The target was the protein GrpE from Thermotoga sp.

Target sequence: MSEKEKKELTQECEELKEKYKELEEYAKRLKAEYENYREEVAREKRELIKNANEYLISKLIPVLDDFERALNQGEKGDAFYEGVKMIYKKLLNVLEKEGLTKIHVGEKFDPFEHEAVERVETEDVEEYTVLEVVESGYKFHGKVLKPAKVKVAVKPRKKEAEKVEEPSDKKE

Starting minibinder sequence: SEEAAFRRFLREDELARRYYELVQREGEYSSTRFEVIADMIRDQAREDPANRRNILYLLRLVLRAKRRVEEAERAAQ

Computed backbone of the complex, before any changes:
């Protein structure tokens, strides 16, 4: 084998090593992309399963409201009343295991979780005090499905004598 | 511009951003809710003079949303 032939084989070997390295790096990137895709799909599937019942639960909320209304009008201690109350608690427990929670109604109105169904002008309490919870509110995995309906104390206000101008740079 | 300053304010103030999101979904809320929110925003503007211009801009958006919701409520009656 001539010196030139040995040199050519050595160069071909180096070229094949370089191509092999490039293919190996490509395969590693493809594998990483595949693993990332698998993780993304798994995450999306978990979120879908977690949230699959949102629509059904939102349709059951009026049924929960009906239970609360019936129990508020019933006679405590009556066997039928206590039976209905137990059924309601069971239903609520099932829904809570699926991610439903009642909205907490504290002393003050929460503009993001509460619905103000009535403004009561008074100076007897601090402004924005919740005076009454009219209907329970519900969240599903932290998302508000139905705000808690409340009556809110507000201070008497002058009419809105100072107009608030429309944003001047609005285009529509 | 006034709008550019407001957009910066929204990025830096979580409370303002949450109110802005309510305006974007105005059809999900009552006009009474927006009326209470408007009062709360007026109070905020008085208590935070440094951001008053941006808070009043938000108030204008809320009042416009309230007006649109009132019209929709009236049409549904």
């Amino acid at each position: 084998m001539s010196e030139k032939e040995k040199k050519e084989l050595t160069q071909e070997c180096e070229e094949l090593k370089e191509k092999y390295k490039e293919l190996e790096e490509y395969a590693k990137r493809l594998k990483a992309e595949y693993e990332n895709y698998r993780e993304e799909v798994a995450r999306e599937k978990r979120e879908l399963i977690k949230n699959a019942n949102e629509y059904l639960i939102s349709k059951l909320i009026p049924v929960l409201d009906d239970f609360e209304r019936a129990l508020n009008q019933g006679e405590k201690g009556d066997a039928f009343y206590e039976g209905v109350k137990m059924i309601y608690k069971k239903l609520l427990n099932v829904l809570e295991k699926e991610g439903l929670t009642k909205i907490h109604v504290g002393e003050k109105f929460d503009p993001f979780e509460h619905e103000a169904v009535e403004r009561v002008e008074t100076e007897d309490v601090e402004e924005y005090t919740v005076l009454e919870v009219v209907e329970s509110g519900y969240k599903f995995h932290g998302k508000v499905l139905k705000p808690a309906k409340v009556k809110v104390a507000v201070k008497p206000r002058k009419k809105e004598a100072e107009k608030v101008e429309e944003p001047s740079d609005k285009k529509e | 511009s006034e709008e550019a300053a407001f957009r910066r304010f929204l990025r830096e103030d979580e409370l303002a951003r949450r109110y802005y999101e309510l305006v974007q979904r105005e059809g999900e809320y009552s006009s009474t809710r927006f009326e209470v929110i408007a009062d709360m925003i007026r109070d905020q503007a008085r208590e935070d003079p440094a951001n008053r211009r941006n808070i009043l801009y938000l108030l204008r958006l809320v009042l416009r949303a309230k007006r649109r919701v009132e019209e929709a409520e009236r049409a549904a009656q």

All structures and effects on binding described here were estimates from a structure prediction model, presumably reasonable but never measured.

For the binder edit I41V, the model expected binding to fall relative to the starting design, which served as the reference. Neither isoleucine nor the smaller valine made steady contact with the target from this position in helix 3. Elsewhere, binder I37 lost its packing against target P111 and binder R33 its hydrogen bond to the backbone of target H114, although binder T32 gained contact with target V117. The cost was probably indirect, arising from altered packing within the binder.

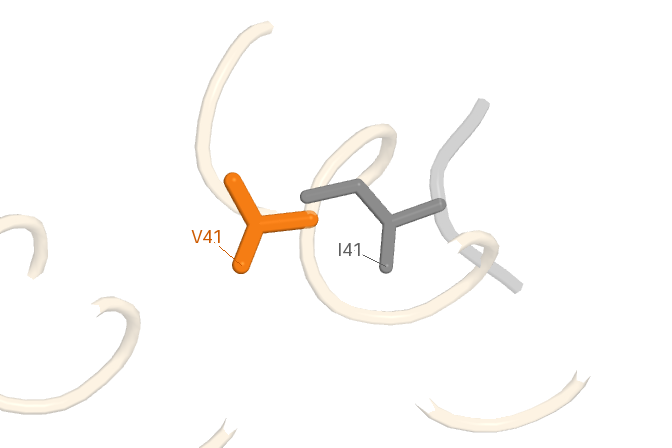
The I41V edit, with no target residue near enough to draw; close-ups show the old side chain in gray, the new one in orange and target residues in blue. These views use one predicted model apiece and draw its polar contacts as dashes; only those that persist from model to model count as bonds in the text.

L22F in the binder was predicted to weaken binding. The leucine, in helix 2, had rested against target F112, and the mutant could not be placed on the target with confidence. Aromatic rings often pair well, but this site may have lacked room for the larger, more rigid side chain.

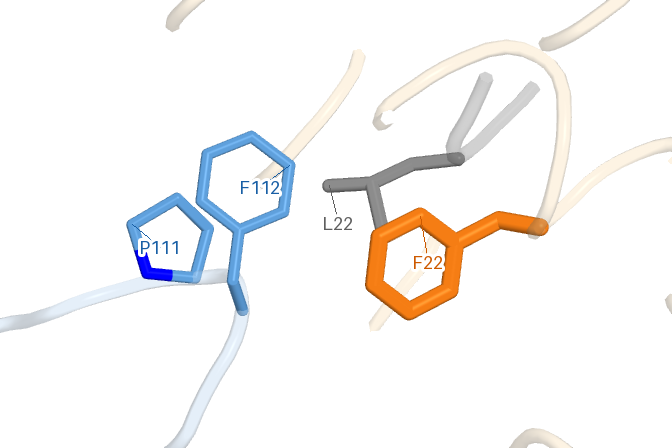
L22F beside target P111 and F112.

The R60K mutant was expected to be a poorer binder than the reference. From helix 4, the arginine had lain along target V164, E165, E166 and P167 and hydrogen-bonded to the backbone of E165. Lysine retained only the P167 contact and formed a salt bridge with target E172. Keeping the charge apparently did not replace the broad surface and hydrogen bonding of the guanidinium group.

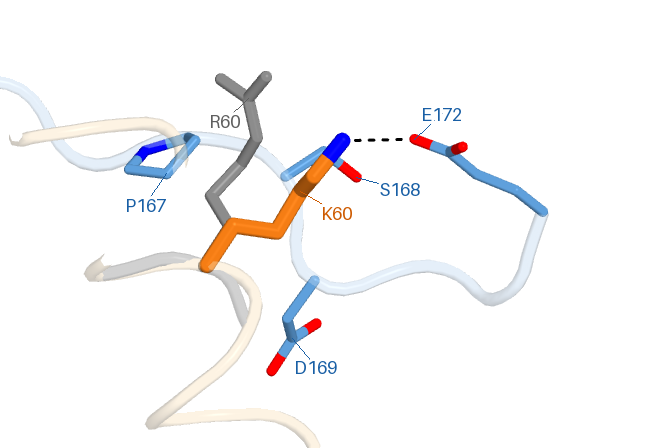
R60K with target P167, S168, D169 and E172, the old binder superimposed on the new pose.

With D39W, the modelled association seemed to hold, and the reference was retained. The aspartate in helix 3 had formed salt bridges with target R119 and R157 and engaged target Y128 through packing and a hydrogen bond from its own backbone. Tryptophan gave up the salt bridges and the Y128 contacts, lying against target R119, V154 and R157 in a shifted pose. Its broad ring may have roughly repaid those losses.

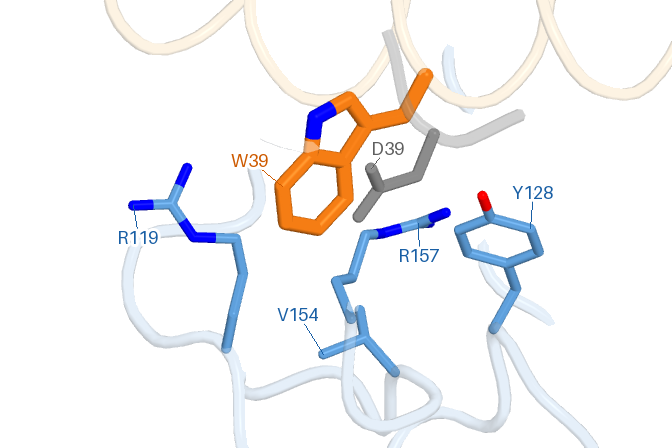
D39W among target R119, Y128, V154 and R157.

Once the binder acquired Y19M, the complex was expected to be less stable. The tyrosine in helix 2 had packed against P111 and F112 in a target loop, and methionine yielded no reliable binding geometry. A flat ring suits both proline and phenylalanine, and a flexible chain was presumably a poor substitute.

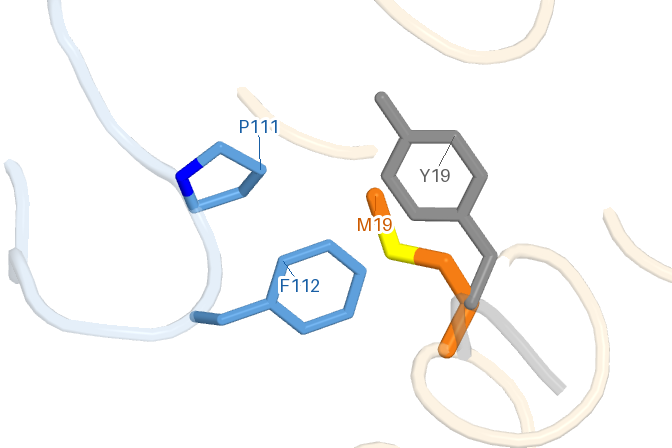
Y19M beside target P111 and F112.

L22S was evaluated for its effect on binding, and the prediction was unfavorable. Small, polar serine could offer target F112 little of the leucine's nonpolar surface, and the mutant's placement was uncertain. Together with L22F, this suggested that the position needed both hydrophobicity and a particular size.

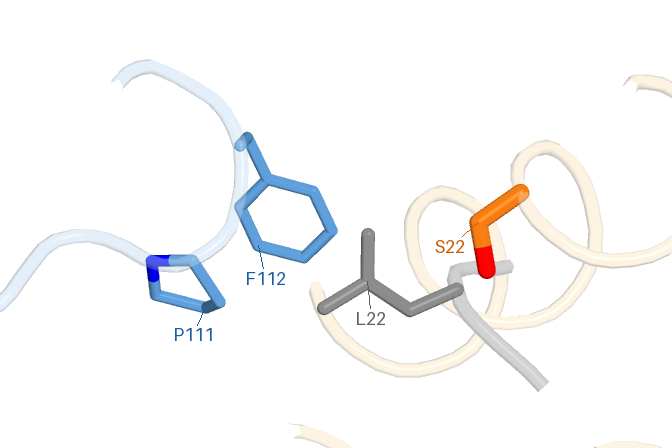
L22S beside target P111 and F112.

For D43E, the model expected binding to fall. The aspartate in helix 3 had hydrogen-bonded to target Y128 while sitting near the like charge of target E127. No dependable pose emerged for glutamate, whose extra methylene may have misplaced the hydrogen-bond acceptor without removing the repulsion.

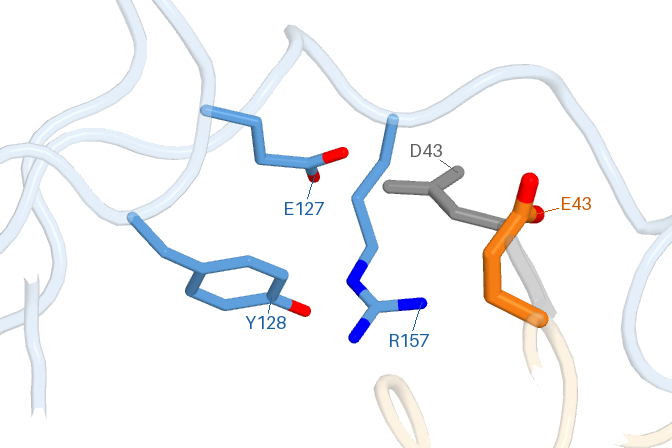
D43E near target E127, Y128 and R157.

Y19L in the binder weakened predicted binding. The model could not settle on an arrangement once leucine replaced the ring that had met target P111 and F112. Since methionine had also fared poorly, hydrophobic character alone seemed insufficient here.

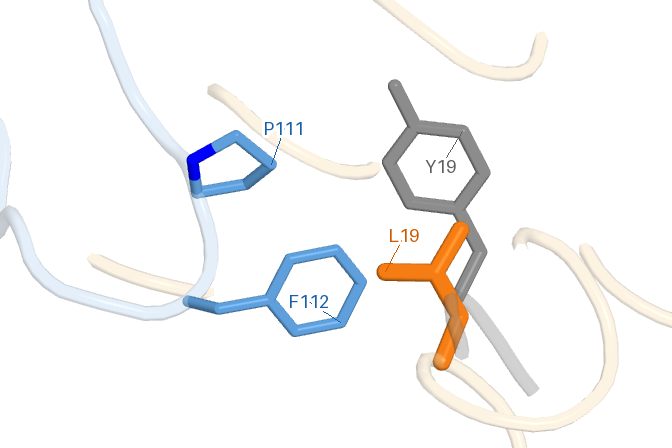
Y19L beside target P111 and F112.

Y57R was predicted to give a poorer binder than the reference. The tyrosine in helix 4 had leaned on target P167, another pairing of an aromatic ring with proline. Charged, flexible arginine probably matched that surface less well, though its contacts could not be assigned reliably.

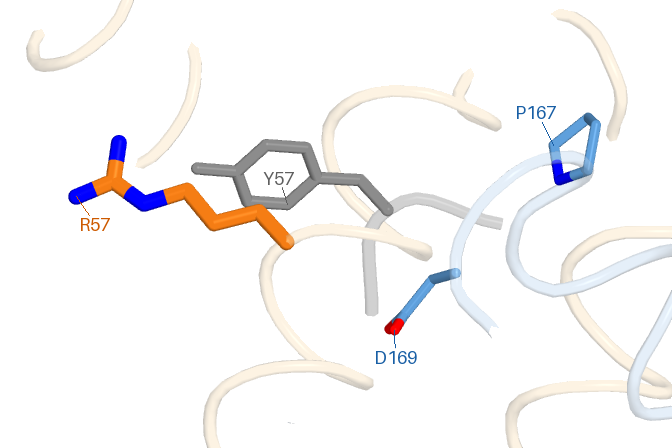
Y57R near target P167 and D169.

With R18S, the modelled association seemed to deteriorate sharply. The arginine in helix 2 had packed against target F112, alongside binder L15, Y19 and L22. Arginine can cover an aromatic ring with its long aliphatic stem and flat tip. Serine was probably too short to do so, and the mutant had no well-defined pose.

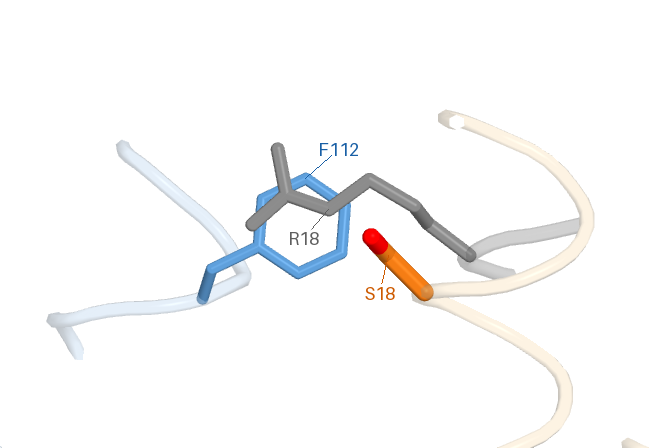
R18S beside target F112.

With R18E in the binder, the complex was expected to be far less stable, and its geometry was again unresolved. Glutamate offered more length than serine but reversed the original charge. The two mutants suggested that target F112 favored arginine's reach, and perhaps the attraction between a cation and an aromatic face.

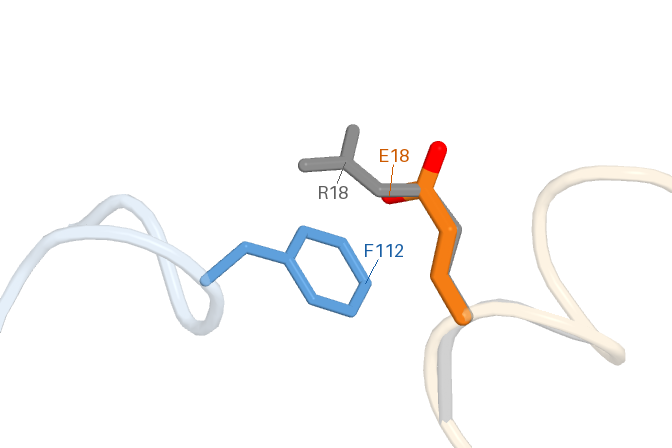
R18E beside target F112, the mutant superimposed on the earlier design's pose.

The computed verdict on D39L was favorable, and this mutant became the reference. Leucine surrendered the salt bridges with target R119 and R157 but, unlike tryptophan, kept the backbone hydrogen bond to target Y128 and the packing on both Y128 and R157. Binder T32 also traded target A116 for V117. Exposed salt bridges often yield little after the cost of shedding water, so a medium-sized nonpolar group may have served better against the tyrosine ring and arginine stem.

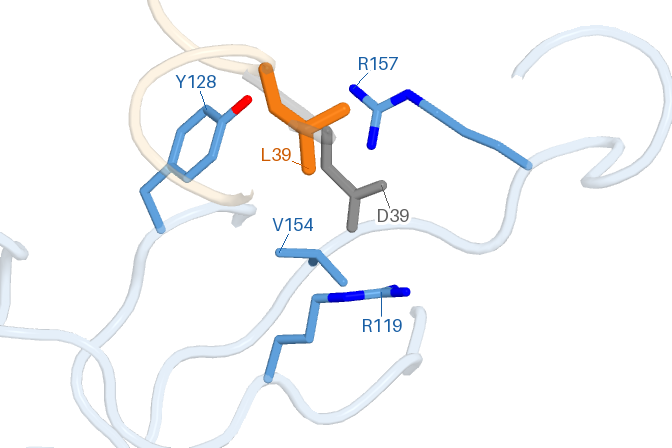
D39L among target R119, Y128, V154 and R157.

For V36W, made on the D39L reference, the model expected binding to fall. The valine in helix 3 had touched target F109, A116, R119 and Y128. Tryptophan kept these partners and also reached target V152 and V154, but hydrogen bonds from binder S30 to target E115 and from binder R33 to the backbone of target P111 disappeared, as did the packing of binder T32 on target V117. The bulky ring seemed to gain its contacts at its neighbors' expense.

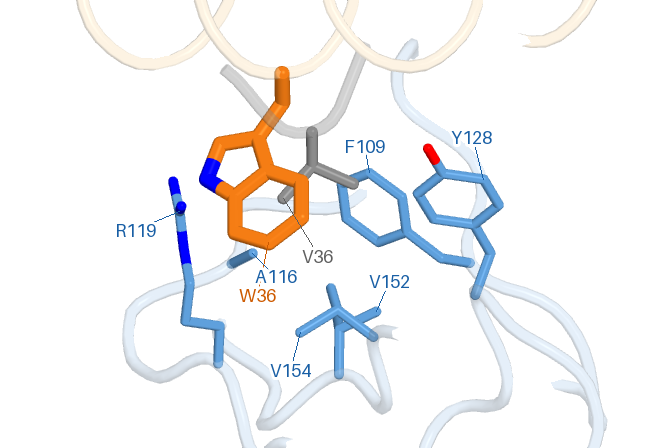
V36W among target F109, A116, R119, Y128, V152 and V154.

D43L in the binder was predicted to weaken binding greatly, and it left no trustworthy pose. Leucine removed the like charge near target E127, but its side chain could not hydrogen-bond to target Y128. Taken with D43E, this pointed to a need for a short, well-placed acceptor. The substitution that had helped at position 39 thus did not transfer one helical turn along.

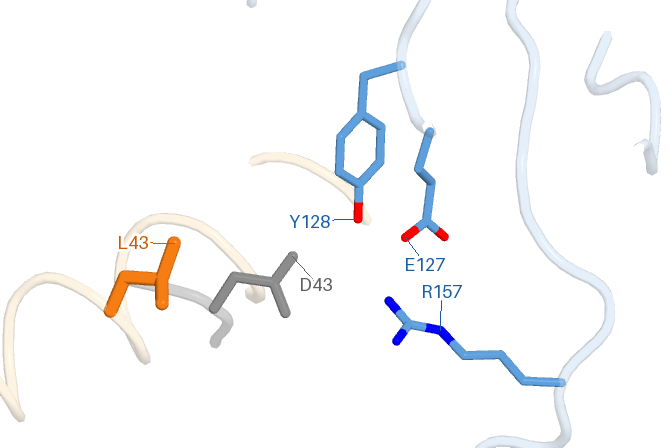
D43L near target E127, Y128 and R157.

The S30P mutant was predicted to bind better, making D39L+S30P the reference. The serine, in the loop before helix 3, had hydrogen-bonded to target E115 through both backbone and side chain. Proline only grazed E115, and binder T32 lost contact with target V117, so the contacts did not explain the gain. A stiffer loop was one possible cause.

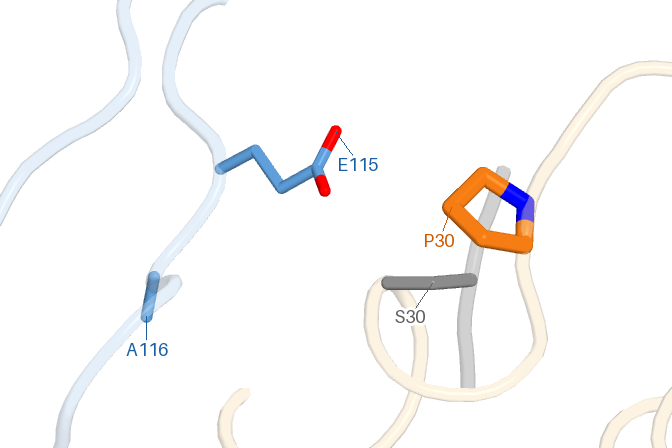
S30P near target E115 and A116.

With R42A, the predicted association deteriorated markedly. In the reference, this helix 3 arginine had hydrogen-bonded to the backbone of target A161 and packed against target V164, despite the nearby positive charge of target R157. Alanine made no lasting contact, the pose shifted, and binder L63 lost touch with target V164 and E166. The long side chain appeared to tether this stretch of the target.

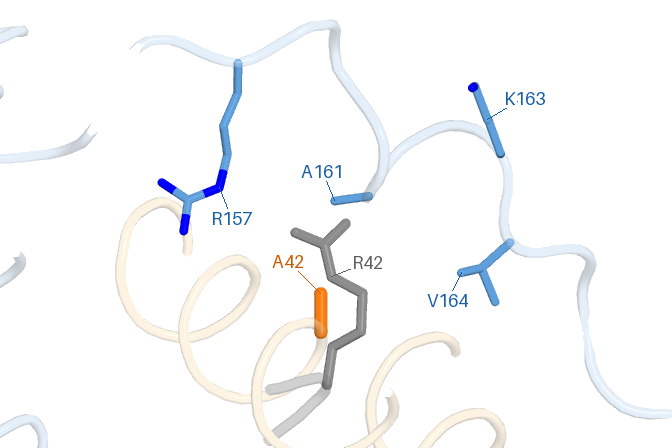
R42A near target R157, A161, K163 and V164.

Once the binder acquired R33Q, the complex was expected to be more stable, and D39L+S30P+R33Q became the reference. Early in helix 3, the arginine had hydrogen-bonded to the backbone of target P111 and F112 and rested on target E115. Glutamine bonded to the backbone of target P111, H114 and A116, and its own backbone paired with that of A116. Binder Y29 and P30 settled against target E115, and binder T32 against A116, although binder V36 and L63 lost contact with target R119 and E166, respectively. The shorter amide, able both to donate and to accept hydrogen bonds, probably fitted this exposed backbone more closely.

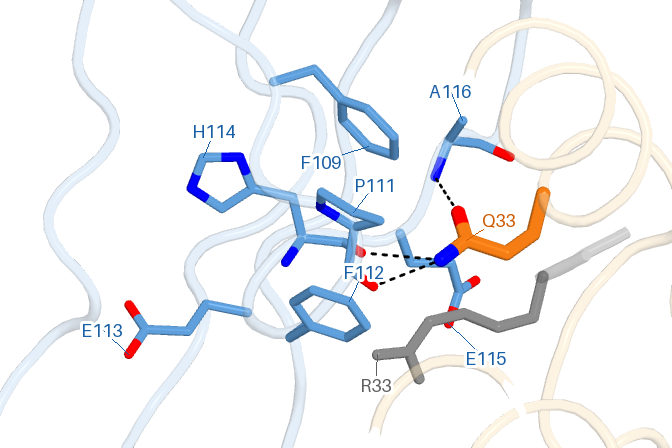
R33Q among target F109, P111, F112, E113, H114, E115 and A116.

L15Y was evaluated and the prediction was neutral, so the edit was not carried forward. The leucine in helix 2 had packed against target F112, whereas tyrosine merely brushed it. This contact seemed less critical than those of binder R18, Y19 and L22.

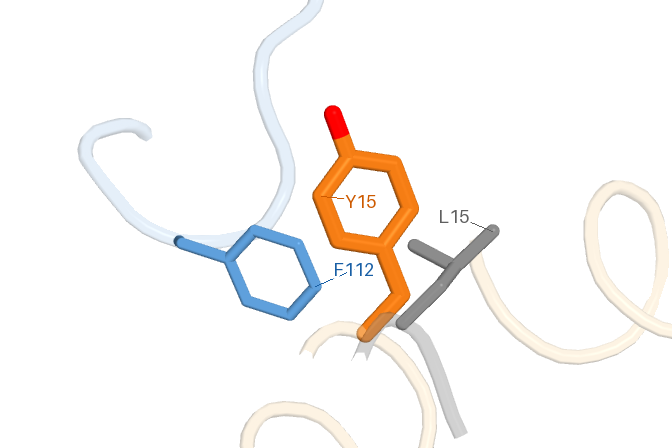
L15Y beside target F112.

The best design overall was S30P+R33Q+D39L, which had a confidently modelled interface and was predicted to bind far better than the starting design.

Final sequence: SEEAAFRRFLREDELARRYYELVQREGEYPSTQFEVIALMIRDQAREDPANRRNILYLLRLVLRAKRRVEEAERAAQ

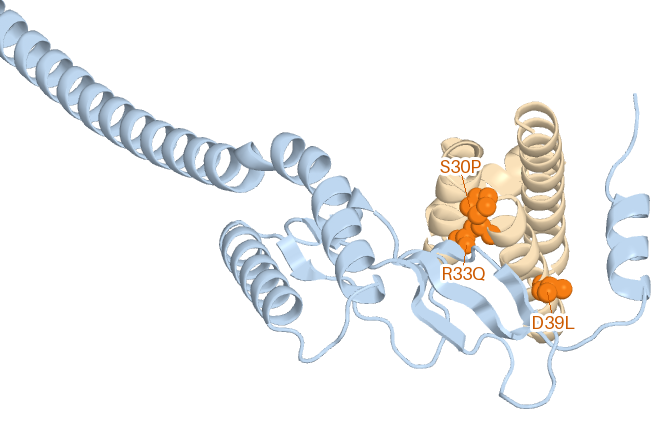
The whole final complex, with the target in pale blue, the binder in pale orange and the side chains changed by S30P+R33Q+D39L as orange spheres.

The predictions favored a binder whose helix 2 cradled target P111 and F112, with arginine at 18, an aromatic ring at 19 and a leucine-sized hydrophobe at 22. They preferred proline at binder position 30 and, along helix 3, glutamine at 33 to meet the target backbone, compact valine at 36, leucine at 39 against target Y128 and R157, arginine at 42 to reach target A161, and aspartate at 43 to hydrogen-bond to Y128. Binder Y57 and R60 were preferred to their replacements in the starting design, although helix 4 made no steady contact in the final interface.

The changes most strongly disfavored were replacing binder R18 with serine or glutamate, trimming R42 to alanine and making D43 nonpolar. Added bulk at 22 or 36, serine at 22, loss of the ring at 19, and even the conservative I41V, D43E and R60K also lowered predicted binding. On the whole, the model appeared to reward side chains of fitting size and hydrogen-bond geometry over sheer bulk or the presence of a salt bridge.